# Side-chain replacements in a minibinder against an AAA family ATPase

The starting design is a 69-residue helical minibinder that rests its second and third helices, and the loop between them, against an AAA family ATPase from Alphaproteobacteria.

Target sequence: MTQIELDYAPAVEALTPVLHNLPGKIVAIGGLPGVGKTTLGRYLAYRFNVSLIETDLFLIPNQGKMVYREDWINQVVGSRLDKDDPKWRRPVIIEGSTVLRLLASLGREPDFIIHVVNNEAPESNGALAKDLKSYDAKYAPASKADITLKFSV

Starting design: MPIFENEEMLKLYEEARAEVKDILEKYGVKDPEEYLSFFDKVMMKQMNTDDFADMIEVIKNIIAEAAKQ

Folding the sequences together gives this model.
Amino acid sequence: MTQIELDYAPAVEALTPVLHNLPGKIVAIGGLPGVGKTTLGRYLAYRFNVSLIETDLFLIPNQGKMVYREDWINQVVGSRLDKDDPKWRRPVIIEGSTVLRLLASLGREPDFIIHVVNNEAPESNGALAKDLKSYDAKYAPASKADITLKFSV
Amino acid sequence: MPIFENEEMLKLYEEARAEVKDILEKYGVKDPEEYLSFFDKVMMKQMNTDDFADMIEVIKNIIAEAAKQ
């Protein structure tokens, strides 16, 4: 087993009962930029055979701050969760630095929250750092998480 | 069966990508490679056979609507 697989084992163990029979649930992965959210998200999506939304792929460029194509994200999330027959609903993993704020703006609640930390990740600067501090104060991502994973880069 | 599933996923992906390319050309999108790159990045991360086919349609519809703008 690789070191990456060892580092991810707590998330796999915690998600196994949550994703049993691939229910229509939202798993949110949060953490500051550069902490390893994307790699974790890709691994878990592969491991559990579920859809992944990397929110950075949905950024609107040249906005001076992180502005997402929220209607596109909601269409993807809704395609998993909003089917009339519950047996056709499927889970989705969504990862992002401000994922709890994004889900709230869509009127959605995560069913399971993973918070990722890495003390060696580079610090953000300027307006991004201020936005991330505001997000942390309002949404309390670490305290709301069902599990927290600490990585070394 | 991973090889069989991968071949089916690849066929679906290639057919959808060609359809996306045709849509982008039809509406004269200025930078179609940005949309194709988005399509590629989103779909390459979807390693679920059942979700993959359905997700292709969702992403195609998103791009088609954006191309009409």

All structures here are computed models, and all outcomes are predicted rather than measured.

The binder's Y35, F38, I62 and A66 gather around target W72, while its D51 and D54 face a basic patch around target R80. Its loop runs beside the target strand carrying S51, L52 and E54. Each mutant is built on, and compared with, the best design so far, called the working design. Residues belong to the binder unless marked as the target's.

## F38Y

F38, on helix 2, nestles against target L57, F58 and W72. Compared with the working design, F38Y produces far looser predicted binding. The mutant cannot be placed reliably, but this greasy patch may have no place for an added hydroxyl.

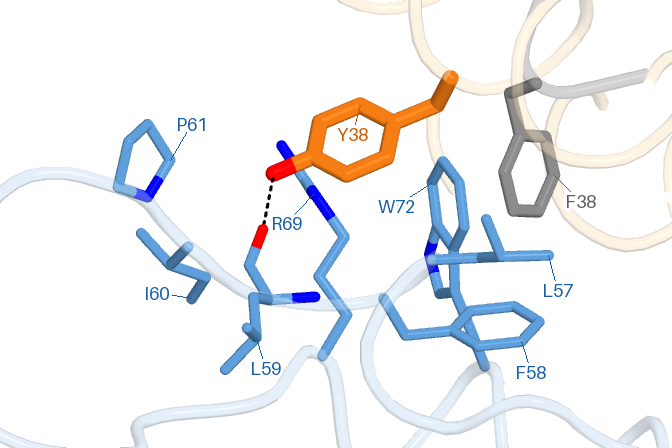
F38Y near target L57, F58 and W72, with the old side chain gray, the new one orange and target residues blue. In every panel, a dashed line is a polar contact in that particular model; a bond that most other predictions lack is treated as absent in the text.

## D51Q and A66I

On helix 3, D51 hydrogen-bonds to target S51 and pairs with target R80, while A66 touches target W72. Evaluated together, D51Q and A66I badly hurt predicted binding. No dependable arrangement emerges. Lost charge or added bulk could each be responsible.

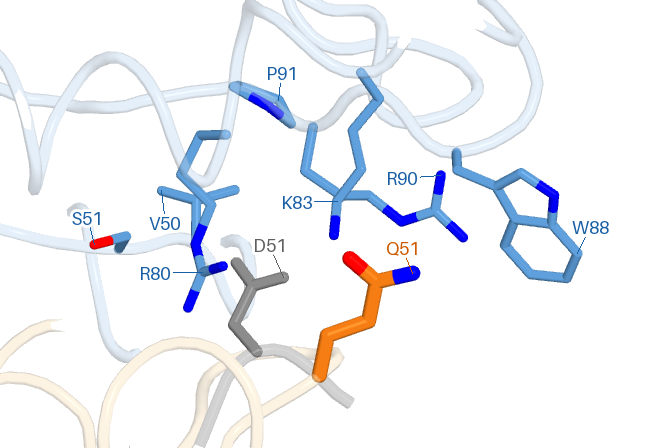
D51Q with target residues including S51, R80 and R90.

## F38A

F38A removes the ring that meets target L57, F58 and W72. With it, the modelled binder appears to bind far less tightly. Its position is uncertain, though a methyl group probably leaves much of the patch uncovered.

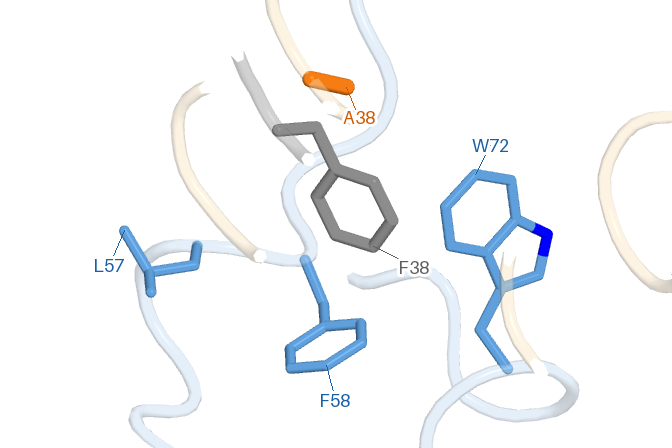
F38A beside target L57, F58 and W72.

## D54E

D54, on helix 3, forms salt bridges with target R80 and K83. For the D54E mutant, predicted affinity rises. Glutamate keeps both bridges and also lies against target R80, so the extra methylene may add useful nonpolar contact. D54E enters the working design.

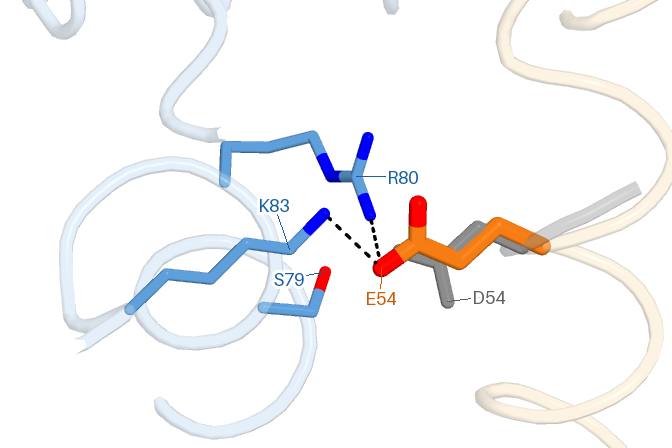
D54E facing target S79, R80 and K83.

## Q46R

In the loop, Q46 hydrogen-bonds to the backbone of target L52. With the working design as the baseline, Q46R sharply lowers predicted affinity. There is no trustworthy complex to inspect, but a longer, charged side chain may fit poorly against the strand.

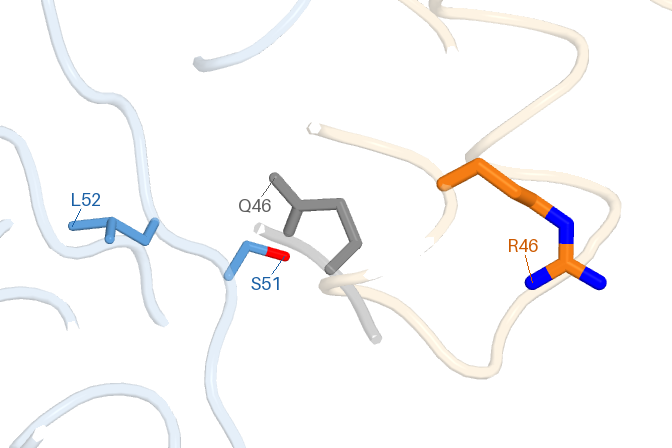
Q46R near target S51 and L52, with the mutant laid onto the earlier design's pose.

## K45T

Loop residue K45 touches target E54 but also sits near the positive charge of target R42. The K45T mutant is predicted to bind better. Threonine keeps the contact with target E54, and V42 now reaches target F58. Relief of charge repulsion is the likely reason. K45T joins D54E in the working design.

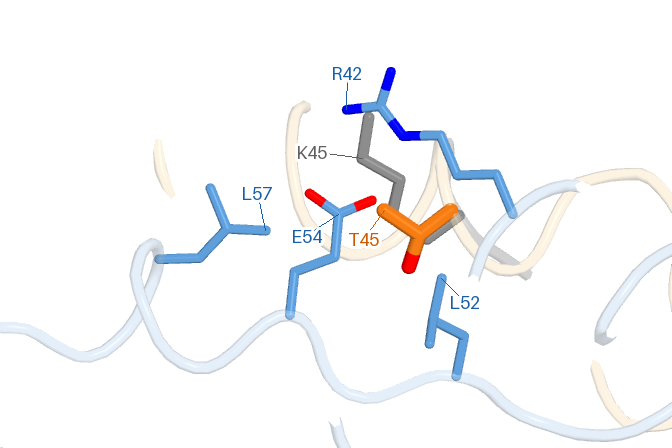
K45T among target R42, L52, E54 and L57.

## N48S

N48, also in the loop, only grazes target Y46 and N49. N48S produces roughly equivalent predicted binding. Serine settles against target N49 and V50, and Q46 gains contact with target A45 and Y46, now bonding to target L52 through its own backbone. However, Y35 leaves target W72 and V42 leaves target F58, so gains and losses may cancel. The working design keeps N48.

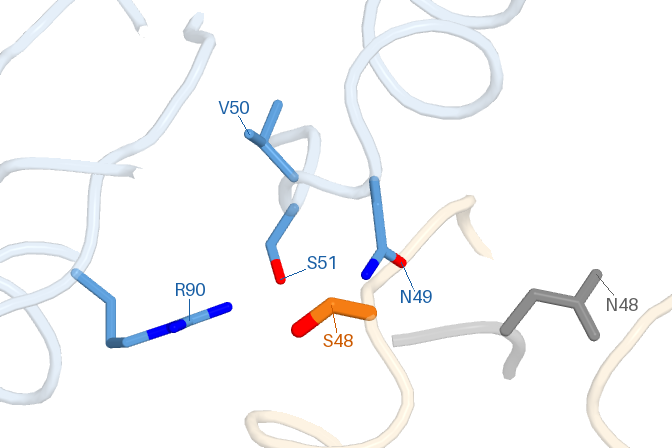
N48S near target N49, V50, S51 and R90, with the old binder laid onto the new pose.

## F38H

In the working design, F38 contacts target F58 and W72. On evaluation, F38H greatly hurts predicted binding. Histidine touches target L57 and F58 and bonds to the former's backbone, but loses target W72. D51 also loses a salt bridge to target R90. A polar ring seems a poor substitute for phenylalanine's hydrophobic face.

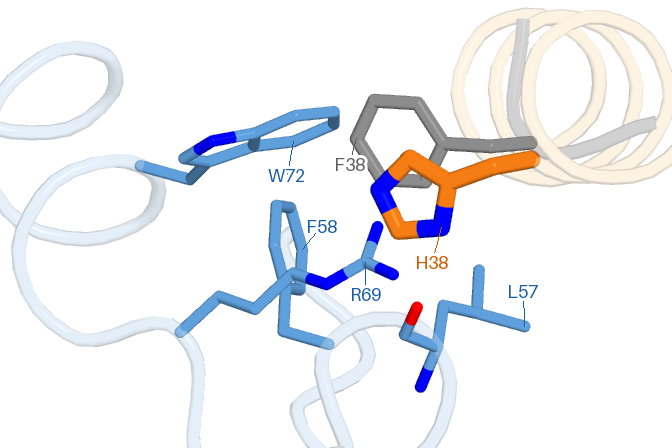
F38H among target L57, F58, R69 and W72.

## K41R

K41, on helix 2, leans on target L57. With K41R, the modelled binder appears to bind about as tightly. Arginine makes the same contact, suggesting that either long side chain serves. K41 stays.

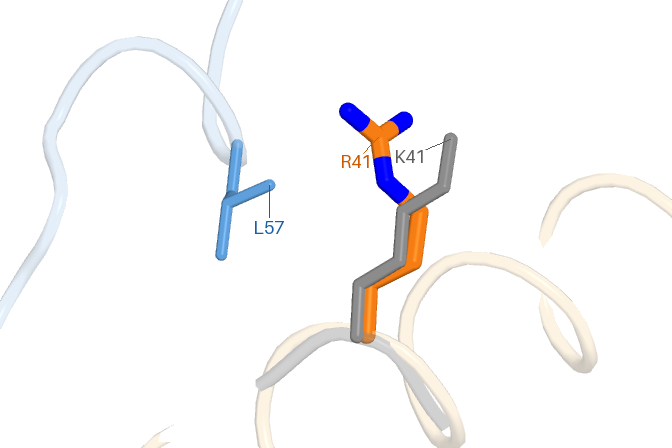
K41R beside target L57.

## E54L

The binder's E54 pairs with target R80 and K83. For the E54L mutant, predicted affinity stays about level. Leucine gives up both bridges but rests against target R80, while nearby contacts rearrange and D51 loses its own bridge to that arginine. Nonpolar contact may compensate for the missing charge. E54 is retained.

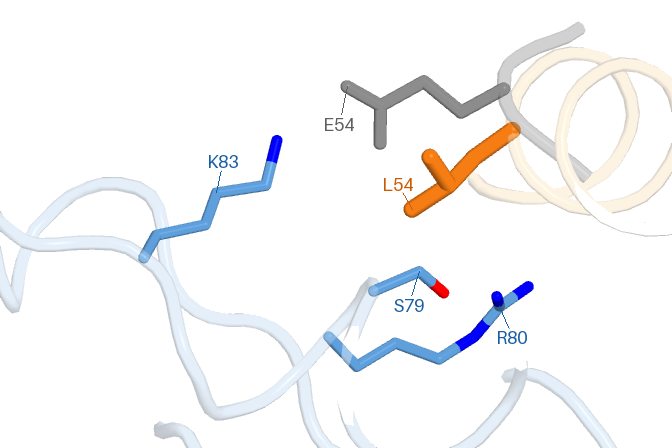
E54L facing target S79, R80 and K83.

## F38K

F38K puts a flexible, charged chain where the ring meets target F58 and W72. Against the working design, it steeply lowers predicted affinity. Lysine bonds to the backbone of target L57 but loses both aromatic neighbors, which a hydrogen bond apparently cannot replace.

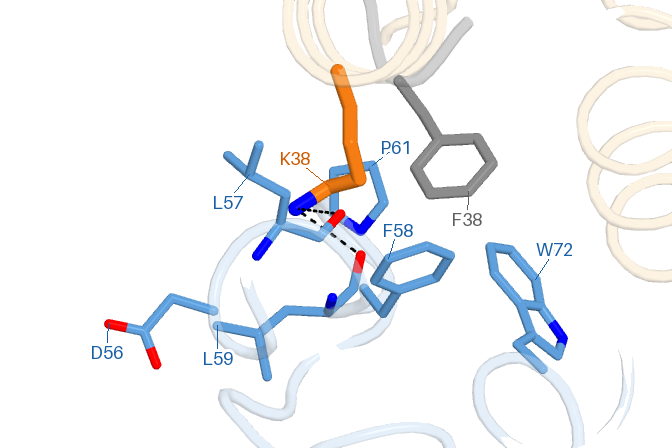
F38K with target residues including L57, F58 and W72.

## D51E and I62G

D51 bonds to target S51 and bridges target R80 and R90, while I62, further along helix 3, covers target W72 and Q75. The mutant with D51E and I62G is expected to bind far worse. Glutamate holds target S51 and R80 but loses the other bridge, and glycine scarcely reaches isoleucine's partners. Either loss could matter, as could glycine's tendency to loosen helices.

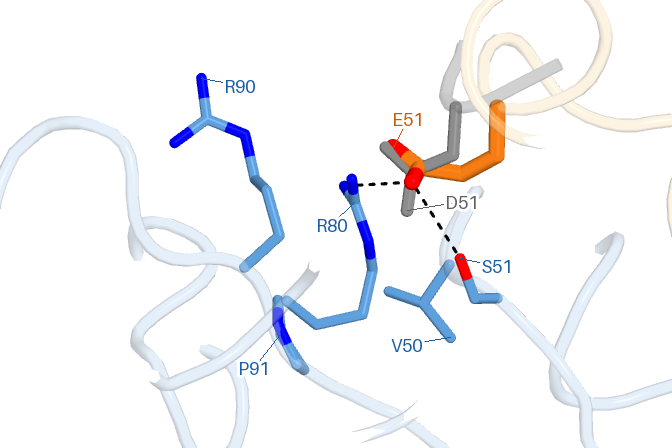
D51E with target residues including S51, R80 and R90.

## T45S

T45 rests against target E54. Compared with the working design, T45S produces essentially equivalent computed binding. Serine keeps that contact, which suggests that shedding lysine matters more than having threonine's methyl group. T45 stays.

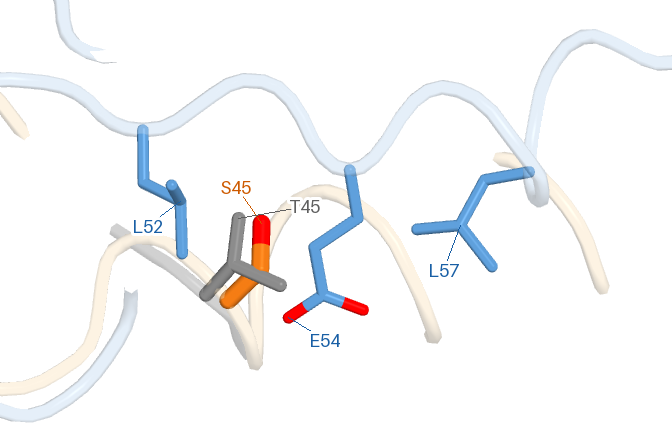
T45S near target L52, E54 and L57.

## D51Y and I59W

D51 engages target S51, R80 and R90, whereas I59, on the same helix, just brushes target V76. Evaluated as a pair, D51Y and I59W severely hurt predicted binding. The mutant finds no convincing placement. Losing the acid or crowding the interface with large rings might explain this.

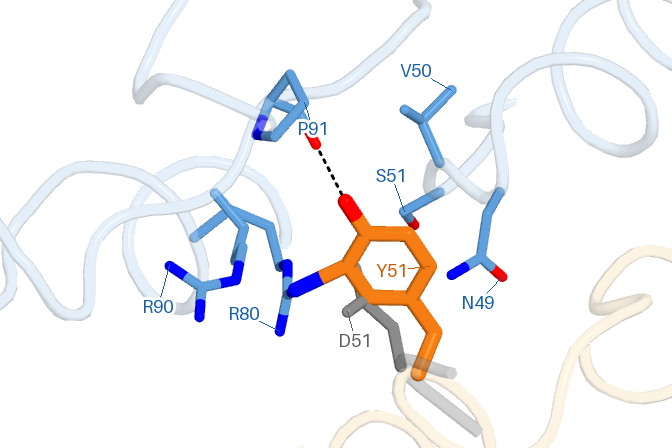
D51Y with target residues including S51, R80 and R90.

## F38L and V42T

On helix 2, F38 contacts target F58 and W72, and V42 contacts target L57 and F58. With F38L and V42T, the modelled binder appears to bind much less tightly. Leucine reaches all three target residues, while threonine only skims target L57. The missing ring, the new hydroxyl or both may weaken this hydrophobic cluster.

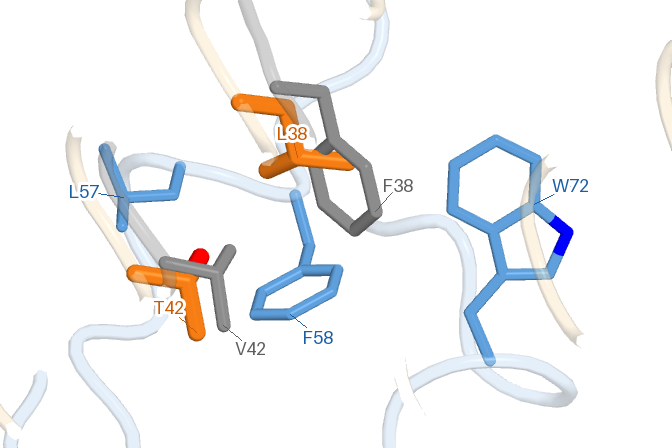
F38L and V42T beside target L57, F58 and W72.

## E54Y and M55W

On helix 3, E54 bridges target R80 and K83, and M55 lies against target V76 and R80. With E54Y and M55W, predicted affinity falls. Tyrosine trades the bridges for contact with target S79 and R80, bonding to the serine's backbone. Tryptophan bonds to target S51 and touches target I53 and V76. Elsewhere, V42 loses target F58 and D51 its bridge to target R90, so the combined bulk may unsettle the fit.

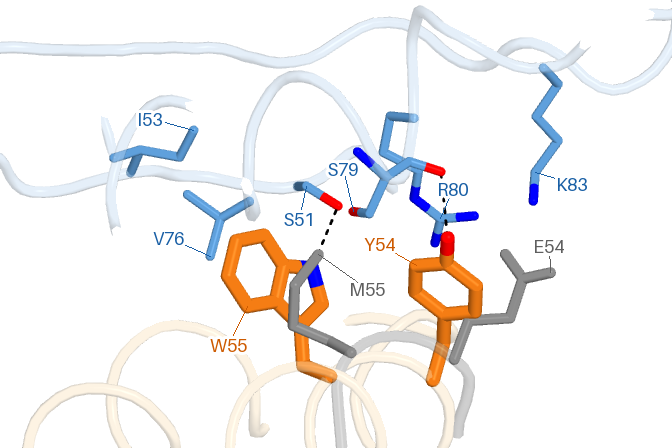
E54Y and M55W among target S51, I53, V76, S79, R80 and K83.

## N48S and M55I

N48 lightly touches target Y46 and N49, and M55 meets target V76 and R80. Relative to the working design, N48S with M55I raises predicted affinity. Serine contacts target N49 and V50 and hydrogen-bonds to target N49 and R90, while its backbone bonds to target S51. Isoleucine keeps only target R80, and A66 leaves target W72. Since N48S alone makes little difference, isoleucine may help the loop settle, though M55I is not tested separately. Both replacements enter the working design.

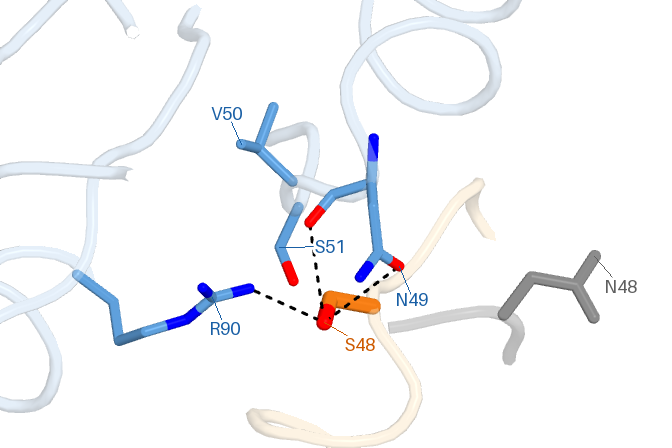
N48S near target N49, V50, S51 and R90, with the old binder laid onto the new pose.

## N61Q

N61, on helix 3, has no lasting contact with the target. The N61Q mutant is predicted to bind about equally well. Glutamine finds no steady partner either, which probably explains the indifference. N61 stays.

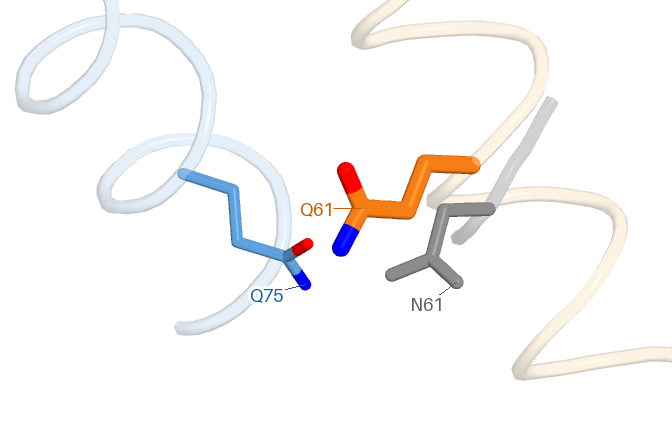
N61Q shown with target Q75.

## I62R

I62 lies across target W72 and Q75. Compared with the working design, I62R produces far looser predicted binding. Arginine keeps both contacts and adds a salt bridge to target D71, while I63 and A66 reach target W72. These contacts do not explain the decline, although partly burying a charge may be costly.

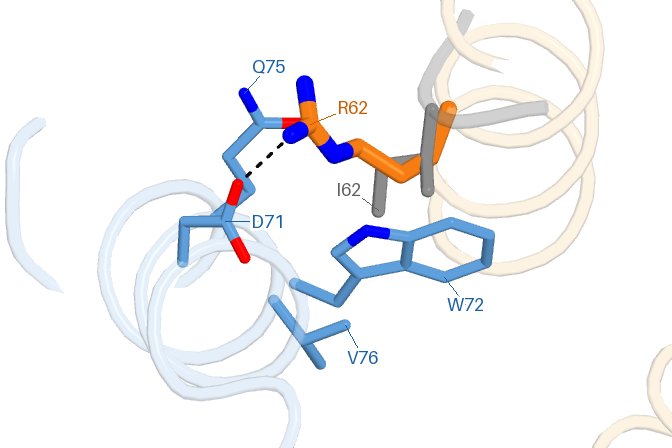
I62R among target D71, W72, Q75 and V76.

## The design with K45T, N48S, D54E and M55I

The best design carries these four replacements. Its interface is modelled with confidence, and it is predicted to bind far better than the starting design.

Final design: MPIFENEEMLKLYEEARAEVKDILEKYGVKDPEEYLSFFDKVMMTQMSTDDFAEIIEVIKNIIAEAAKQ

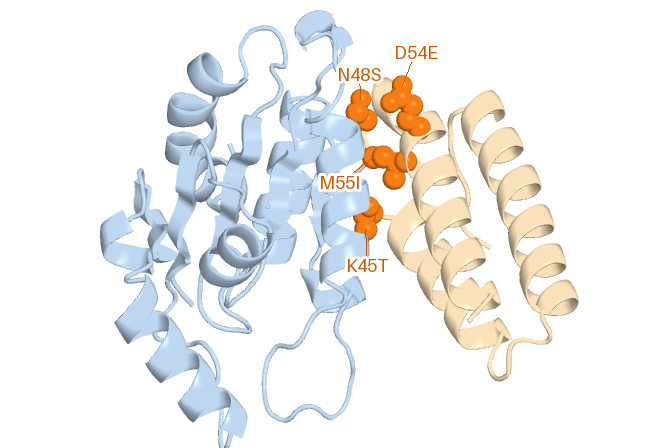
The final complex, with the target pale blue, the binder pale orange and side chains that differ from the start as orange spheres.

## What the target wants from a binder

At the hydrophobic patch of target L57, F58 and W72, the predictions favor phenylalanine at binder position 38, supported by nonpolar V42 and I62. Tyrosine, alanine, histidine or lysine at 38, and arginine at 62, each carry a large predicted penalty.

At the basic patch of target R80, K83 and R90, they favor keeping aspartate at 51, although every replacement there comes with a second change. Position 54 does better with glutamate than aspartate and accepts leucine about equally, so contact with target R80 may count as much as charge. Large aromatics at 54 and 55 together are disfavored.

In the loop, the predictions favor a small neutral residue over lysine at 45, glutamine over arginine at 46, and serine at 48 when helix 3 carries isoleucine at 55. Conservative replacements at 41 and 61 make little predicted difference.